Client: What is the target, and where does the binder sit?

Consultant: It is an RNA-binding S4 domain-containing protein from Paracoccus, possibly just one domain. The binder, a nanobody, sits against its strands and neighbouring loops. All structures and outcomes here are computed predictions, untested by experiment.

Client: Here is the target: MVETIRLDRWLCHARVFKTRSLAADRIAAGGIRVNGVPCRKPGQELRPGDVVTAAVPGGVRSLRMRAPGARRGPPAEARLLYDDLDAPAGDGAPAAPWPDEDED

And the starting nanobody: QVQLQESGGGLVQPGGSLRLSCTASESLLSFHVMGWYRQISGKERELVARIFIRSGVTDYSDSVKGRFTITRDNTKNTVYLQMNSLKRGDTAVYYCNALVVEGYNFNDIWGQGTQVTVSS

A model of the two together, with the target as the first chain:
């Protein structure tokens, strides 16, 4: 019923990393966890409800996947692909914007 | 060196309650997420509950939803697990965990565990 997506592609669609290649490199290097478990496979399939934790410049991001997304779109589109577990949704306080540029 | 100290385990009857505590040797704000895992005899360690320190967002395994509640007290550097409506299947060693990020790597910090036994 629900669509799955490769971890490296989803991290690019969600704008966690600027490119799929950078995402794949960080996965292989051990900077990503899926559902609390270290993941070194860029092709690991994600499903809605999975939690991805990524070590990025400036900290750590924990995101619950909502949808695979069709592409790496603009930031507003990317934010629809996940729930940000580091910022309470709908609590009345706006979340800090997810940076459009991750690094470099 | 960061240390985690669990307490509050013990023997309880089915339907009973226990409250676990986990005190860190430094500020909870040093951690990305803290939580509780358990190891049922003969099984792999599994997530029970976690709290994302910056946001306060909580996450629970399906087996404990509605029965267990994770909370924190940043002023005491302590995370709590309130366990209600305990069942025999909740018998396990419960471990506190904290996740720290160093550069692009994650480090887990584990407590030594506290036994919870649910038996009549």
């Amino acid at each position: 019923m629900v669509e799955t997506i490769r971890l490296d592609r989803w991290l690019c669609h969600a704008r966690v990393f600027k490119t799929r290649s950078l995402a794949a490199d960080r996965i292989a290097a051990g900077g990503i966890r899926v559902n609390g478990v270290p993941c070194r496979k860029p092709g690991q399939e994600l499903r809605p409800g999975d939690v991805v934790t990524a070590a990025v410049p400036g900290g750590v991001r924990s995101l619950r996947m909502r949808a695979p997304g069709a592409r790496r779109g603009p930031p507003a589109e990317a934010r629809l692909l996940y729930d940000d577990l580091d910022a309470p949704a709908g609590d009345g306080a706006p979340a800090a914007p997810w940076p459009d540029e991750d690094e470099d | 060196q960061v240390q985690l100290q669990e307490s509050g385990g013990g023997l309880v009857q089915p339907g009973g309650s226990l409250r676990l505590s986990c005190t860190a040797s430094e500020s909870l704000l040093s951690f990305h997420v803290m939580g509780w895992y358990r190891q049922i005899s003969g099984k792999e360690r599994e997530l029970v509950a976690r709290i994302f320190i910056r946001s306060g967002v909580t996450d629970y395994s399906d087996s404990v939803k509605g029965r267990f509640t994770i909370t924190r007290d940043n002023t005491k550097n302590t995370v709590y697990l309130q366990m209600n409506s305990l069942k025999r299947g909740d018998t396990a060693v419960y471990y506190c965990n904290a996740l720290v990020v160093e550069g692009y790597n994650f480090n887990d910090i584990w407590g030594q565990g506290t036994q919870v036994t649910v038996s009549s």

Consultant: Numbering is sequential along each chain, with no antibody scheme. Swapped residues are always the binder's, and the residues they touch are the target's. Each step builds on the incumbent, the best design so far.

Client: In CDR2, V57 rests on target L85; in CDR3, D108 forms a salt bridge with target R33. Is V57I+D108E worse at binding than the start?

Consultant: No, it's predicted to be far better, and becomes the incumbent. Both contacts persist, while binder Y37 gains a hydrogen bond to target G36's backbone and binder V101 meets A55. The longer side chains may let the binder settle better, though neither earns separate credit.

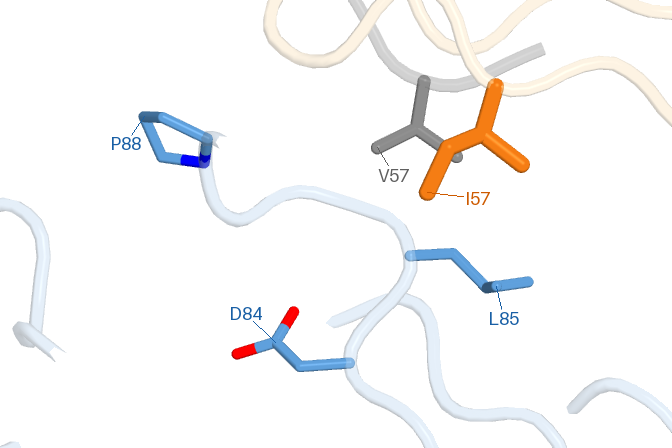
V57I beside target D84, L85 and P88, with the old side chain gray, the new orange and target residues blue. Each close-up shows one of several predicted models, with close polar atoms joined by dashes; only those that persist from model to model count as bonds in the text.

Client: CDR2's F52 lies on S62 and L85. In CDR3, Y104 touches R26 and P57, and F106 covers G31 to R33, T53 to A55, and V60. Would F52L+Y104F+F106L bind weaker or stronger?

Consultant: Far weaker, by prediction, with no reliable placement. Leucines probably cover less surface than the rings do.

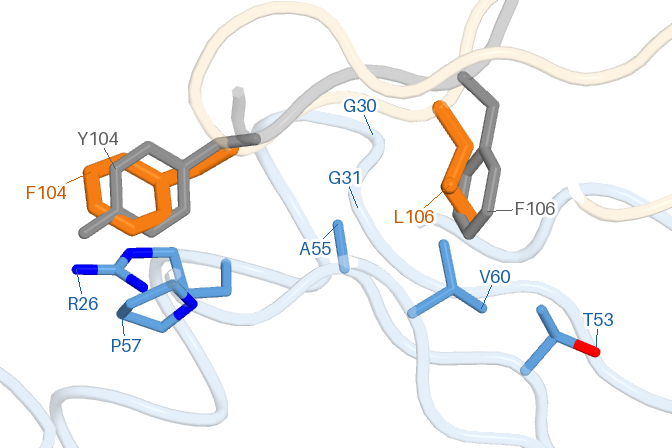
F106L and Y104F near target R26, G31, T53 and P57.

Client: CDR3's N105 only grazes A55. Gain, loss or no change from F52H+N105F?

Consultant: A large predicted loss. H52 merely brushes S62, L85 and D86, F105 skims A29 and A55, and binder S55 stops resting on D86. Polar histidine may suit L85 poorly.

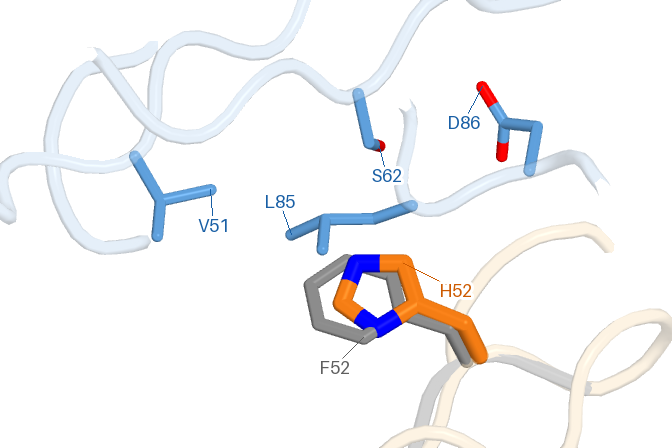
F52H near target V51, S62, L85 and D86.

Client: CDR2's R50 leans on V51, and I57 on L85. Could R50P+F52Y+I57D cost some grip?

Consultant: Yes, the predicted grip loosens sharply, leaving the pose uncertain. Proline may distort the backbone, and aspartate puts charge against a greasy leucine.

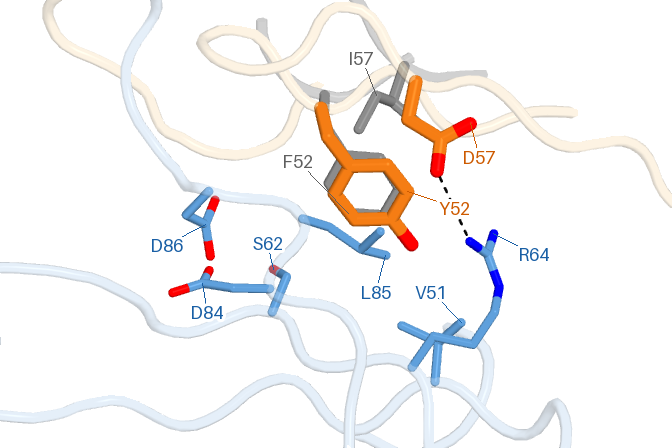
F52Y and I57D near target S62, R64 and L85.

Client: CDR2's R54 hardly reaches D86, and CDR3's V100 and N107 have no steady partner. How's binding affected by R54K+V100G+N107Q?

Consultant: Positively, in the prediction, so all three carry forward. Their own contacts are unchanged. Binder H32 gains a hydrogen bond to S62, while binder V101 leaves A55 and F106 leaves V60. Glycine might let CDR3 rearrange, but the cause is unclear.

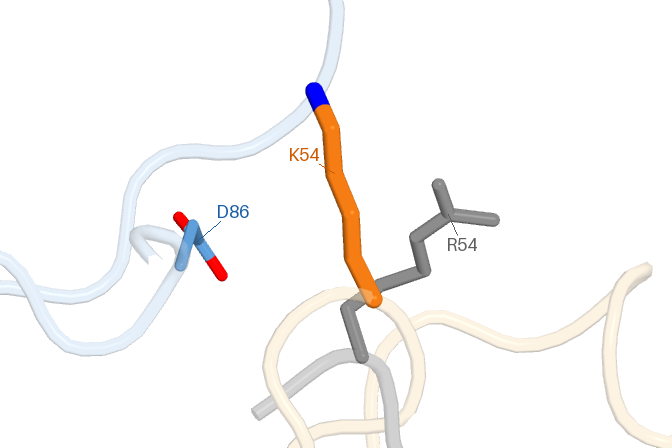
R54K beside target D86.

Client: R50 touches V51, and V101 touches V60. Y104 now lies against R26, V56 and P57, its backbone hydrogen-bonded to R26. Is R50K+V101I+Y104D worse than the incumbent?

Consultant: Yes, predicted binding is worse. I101 adds A55 and binder F106 regains V60, but K50 leaves V51, D104 keeps only the backbone bond, and binder Y37 loses its G36 bond. Losing the ring's packing plausibly contributes.

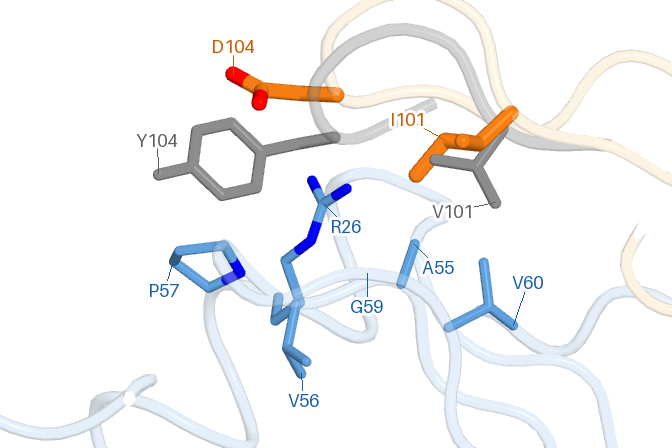
Y104D and V101I near target R26, A55, P57 and V60.

Client: With I57 on L85 and Y104 as before, would I57V+Y104D bind weaker or stronger?

Consultant: Far weaker is the expectation. V57 still touches L85, D104 again retains just its backbone bond, and Y37's G36 bond goes. Shortening position 57 may compound the ring's loss.

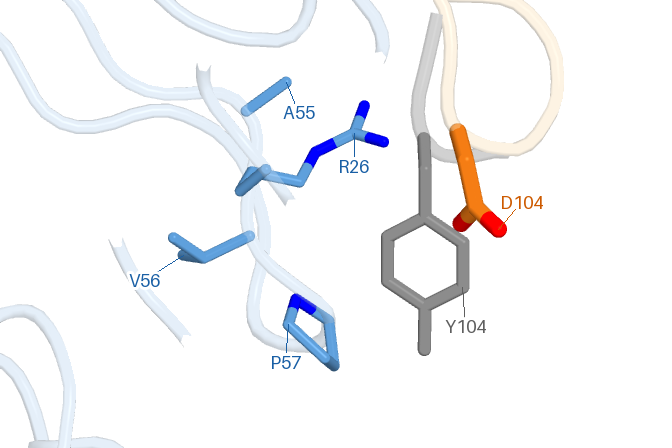
Y104D near target R26, A55, V56 and P57.

Client: CDR3's L99 rests against R33, E108's salt-bridge partner. Gain, loss or no change from F52V+L99V+E108A?

Consultant: A heavy computed loss, without a trustworthy pose. All three side chains shrink, and alanine cannot pair with arginine, which probably matters.

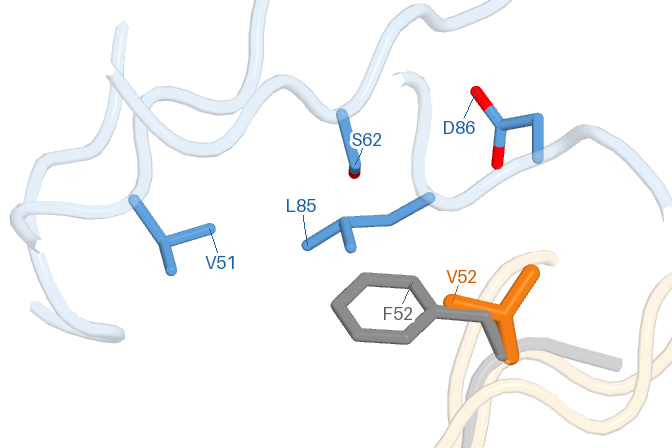
F52V laid onto the earlier pose, near target V51, S62, L85 and D86.

Client: Could R50L+L99F, changing the residues on V51 and R33, loosen the hold?

Consultant: Yes, the modelled hold is much looser, and no dependable pose emerges. Phenylalanine might crowd R33, but there are no contacts to confirm that.

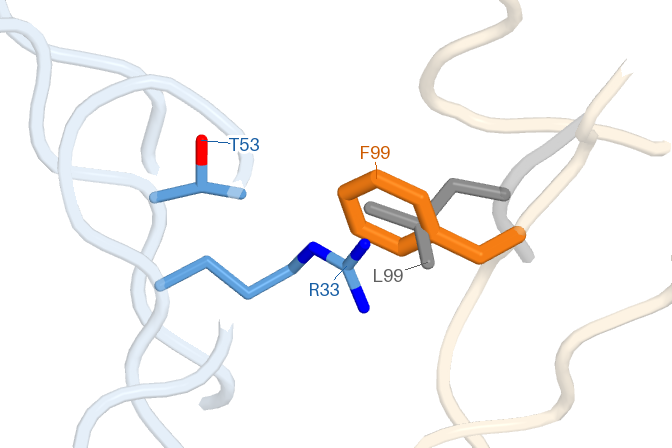
L99F near target R33 and T53.

Client: How's binding affected by F52Y+Y104F, altering the rings on L85 and R26?

Consultant: Negatively, the prediction says. Y52 keeps S62 and L85, and F104 keeps V56 and P57 but loses R26. Y37's G36 bond also goes. Even hydroxyl groups seem to matter, though either swap could be responsible.

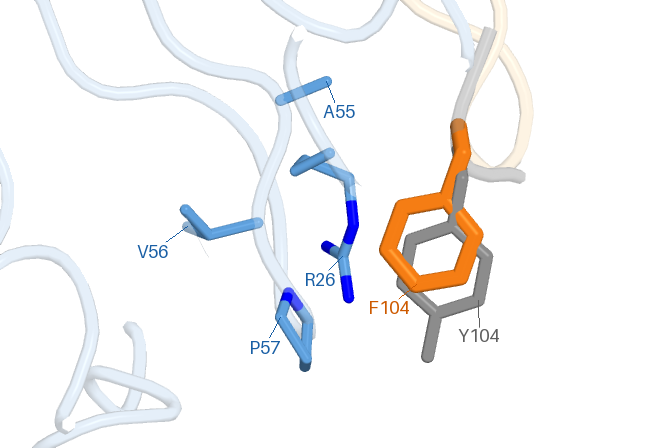
Y104F near target R26, A55, V56 and P57.

Client: F52, Y104 and F106 cover the patches around L85, P57 and T53. Is F52L+Y104G+F106L worse at binding?

Consultant: Yes, far worse as computed, with no convincing placement. Removing three rings likely strips away too much packing.

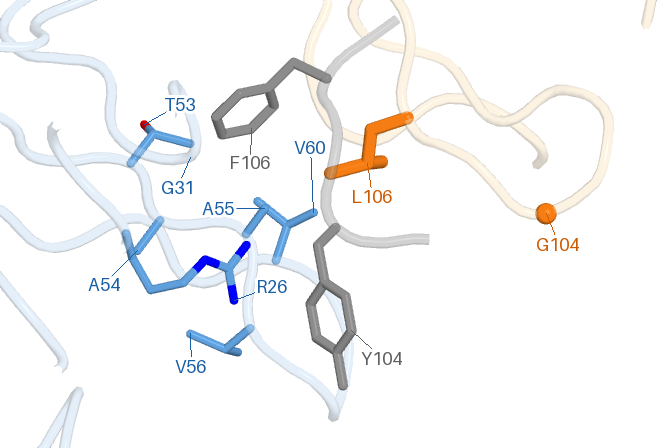
F106L and Y104G laid onto the earlier pose, near target R26, G31, T53 and V60.

Client: Would I57V+Y104L+E108D, at the contacts with L85, R26 and R33, bind weaker or stronger?

Consultant: Much weaker, by prediction. D108 keeps the salt bridge, but V57 only skims L85 and A87, L104 holds V56 and P57 without R26, and Y37's G36 bond disappears. Undoing the first step probably contributes.

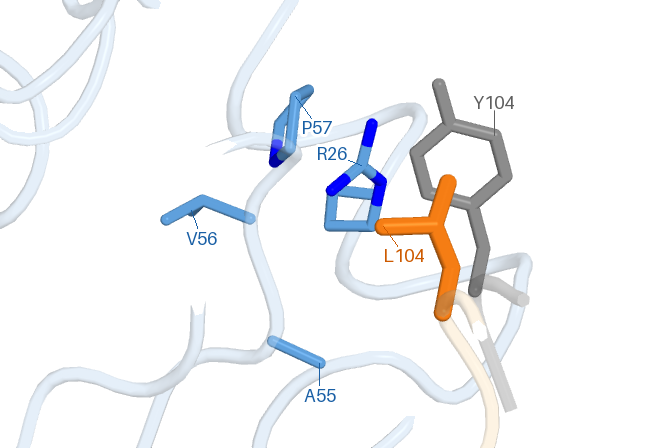
Y104L near target R26, A55, V56 and P57.

Client: V101 sits on V60, and F106 spans G31 to R33 and T53 to A55. Gain, loss or no change from V101L+F106W?

Consultant: A predicted loss. L101 adds A55, while W106 adds V60 and a hydrogen bond to G30's backbone but loses I32. Y37's G36 bond breaks, so the extra bulk may unseat the binder a little.

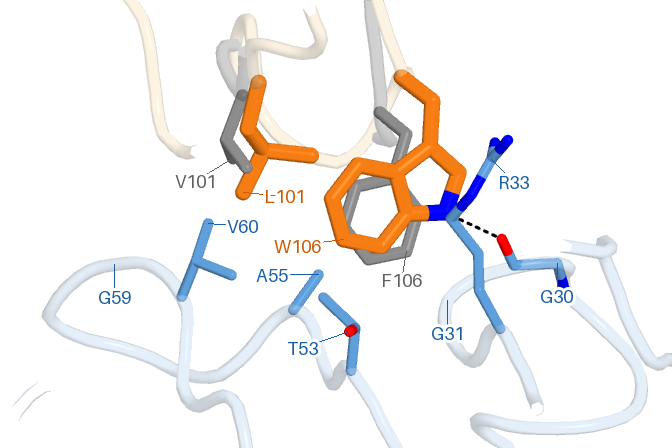
F106W and V101L near target G30, R33, A55 and V60.

Client: CDR1's H32 touches V60 and bonds to S62, and R50 touches V51. Could H32Y+R50W cost some grip?

Consultant: No, the expected grip is about the same, and the incumbent stays. Y32 touches G59 and V60 without the S62 bond, W50 adds N35 and G36, and binder V101 regains A55. New packing may offset the missing bond.

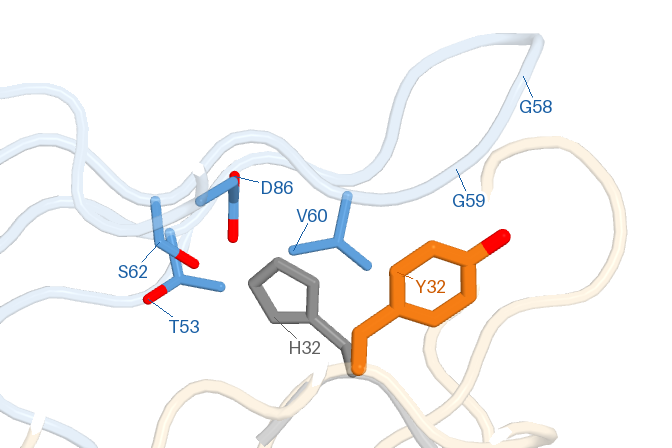
H32Y near target G59, V60 and S62.

Client: Near F52 in CDR2, S55 bonds to L85's backbone and touches D86 and A87; E108 pairs with R33. How's binding affected by F52R+S55T+E108P?

Consultant: Very negatively, as modelled. The pose shifts: R52 bonds to the backbone of A96 and P97 and lies against W98, while T55 and P108 have no stable partners. Losing anchors in both loops probably lets the binder slide.

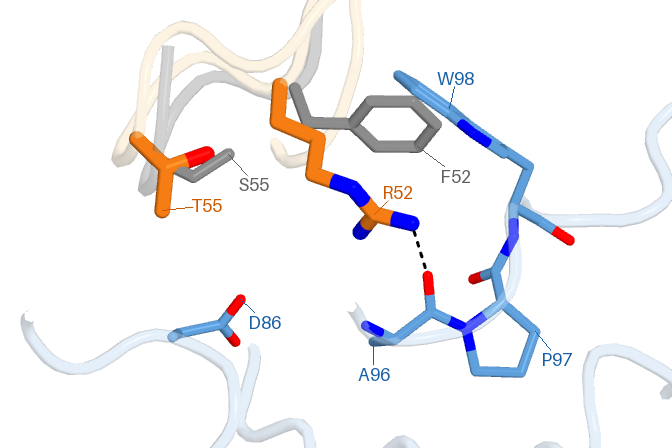
F52R and S55T near target D86, A96, P97 and W98, with the old binder laid onto the new pose.

Client: CDR1's L29 and V33 make no lasting contact, nor now does N105. Is L29S+V33S+N105V worse than the incumbent?

Consultant: No, it's predicted to bind better, and takes over. The serines have no steady partners, and V105 just brushes R26. Elsewhere, binder Y37, F106 and E108 gain packing against G36, V60 and R33 respectively, suggesting an indirect benefit.

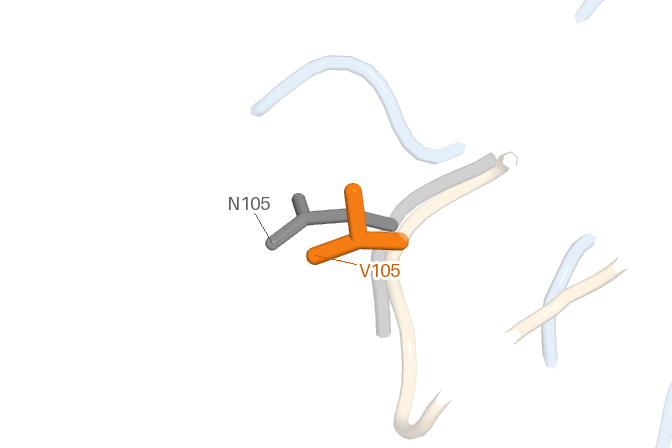
N105V, with no target residue close enough to draw.

Client: F52 still lies on S62 and L85, and Y104 on V56 and P57, with its backbone bond to R26. Would F52I+Y104G bind weaker or stronger?

Consultant: Weaker, the prediction suggests. I52 makes only glancing contacts, G104 keeps just the backbone bond, and binder H32 loses its S62 bond. Neither replacement seems to fill a ring's space.

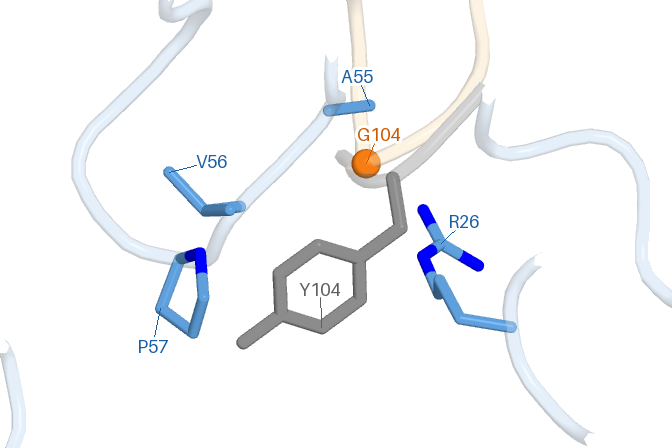
Y104G near target R26, A55, V56 and P57.

Client: Gain, loss or no change from F52G+F106N, replacing the rings on L85 and around T53?

Consultant: A large computed loss. The binder adopts a different pose, with N106 hydrogen-bonded to E77 and G52 unengaged. The two rings probably help hold it at the original site.

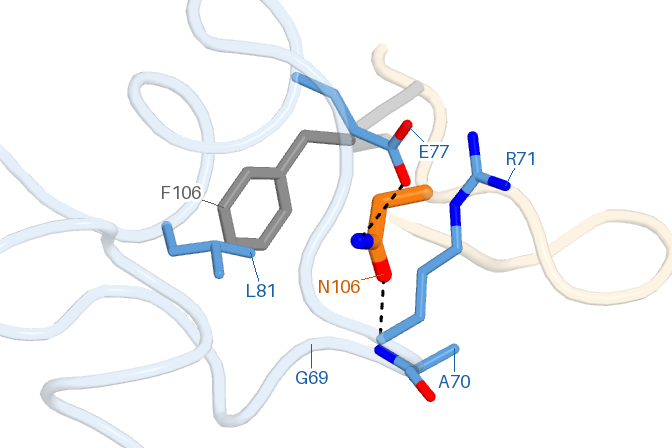
F106N near target R71, E77 and L81, with the old binder laid onto the new pose.

Client: I57 meets L85, Y104 meets V56 and P57, and E108 pairs with R33. Could I57V+Y104F+E108K cost some grip?

Consultant: Yes, the predicted grip loosens greatly, with no credible pose. Lysine would plausibly repel R33, although the other swaps may share the blame.

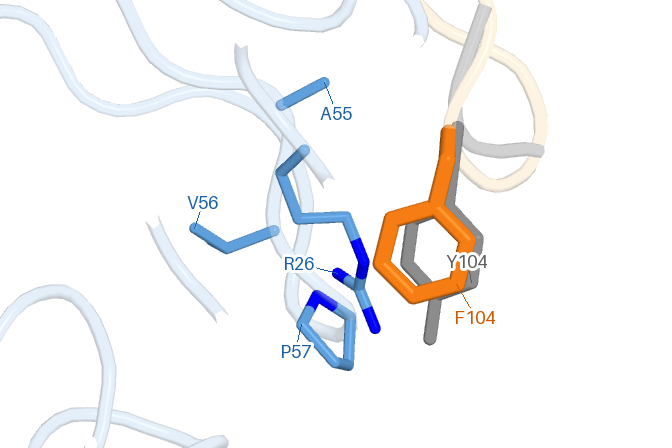
Y104F near target R26, A55, V56 and P57.

Client: Which design comes out best overall?

Consultant: The one carrying V57I+D108E, R54K+V100G+N107Q and L29S+V33S+N105V. It is predicted to bind far better than the start, with a confidently modelled interface: QVQLQESGGGLVQPGGSLRLSCTASESLSSFHSMGWYRQISGKERELVARIFIKSGITDYSDSVKGRFTITRDNTKNTVYLQMNSLKRGDTAVYYCNALGVEGYVFQEIWGQGTQVTVSS

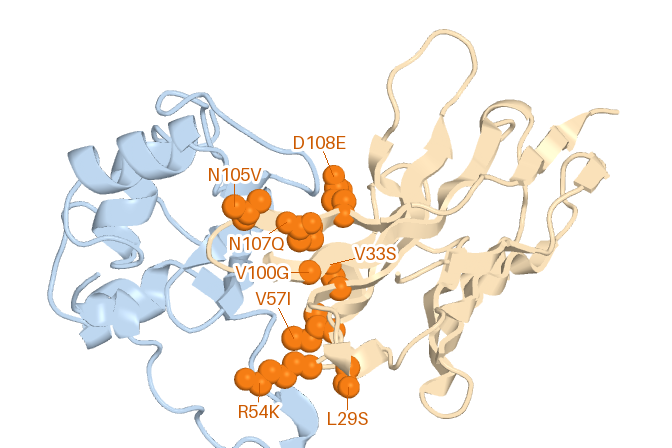
The final complex, with the target pale blue, the binder pale orange and side chains that differ from the start as orange spheres.

Client: So what does this target want from a binder?

Consultant: The predictions favor three binder rings: F52 on S62 and L85, Y104 on V56 and P57, and F106 across G31 to R33, T53 to A55, and V60. They also favor aliphatic packing, from I57 on L85, L99 on R33 and V101 on V60, and a long acidic side chain, E108, against R33.

Polar contacts complete the interface. Binder Y37 bonds to R33 and G36, H32 to S62, S55 to L85's backbone and Y104's backbone to R26, while binder D59 forms a salt bridge with R64.

Because swaps come in groups, each position's preference is an inference. Still, the predictions discourage shrinking the rings, putting charge on their patches or beside L85, and removing or reversing the charge at binder position 108. Extra bulk brings no predicted gain merely by adding contacts. They favor keeping the anchors, lengthening positions 57 and 108 modestly, and varying loop residues that hardly meet the target.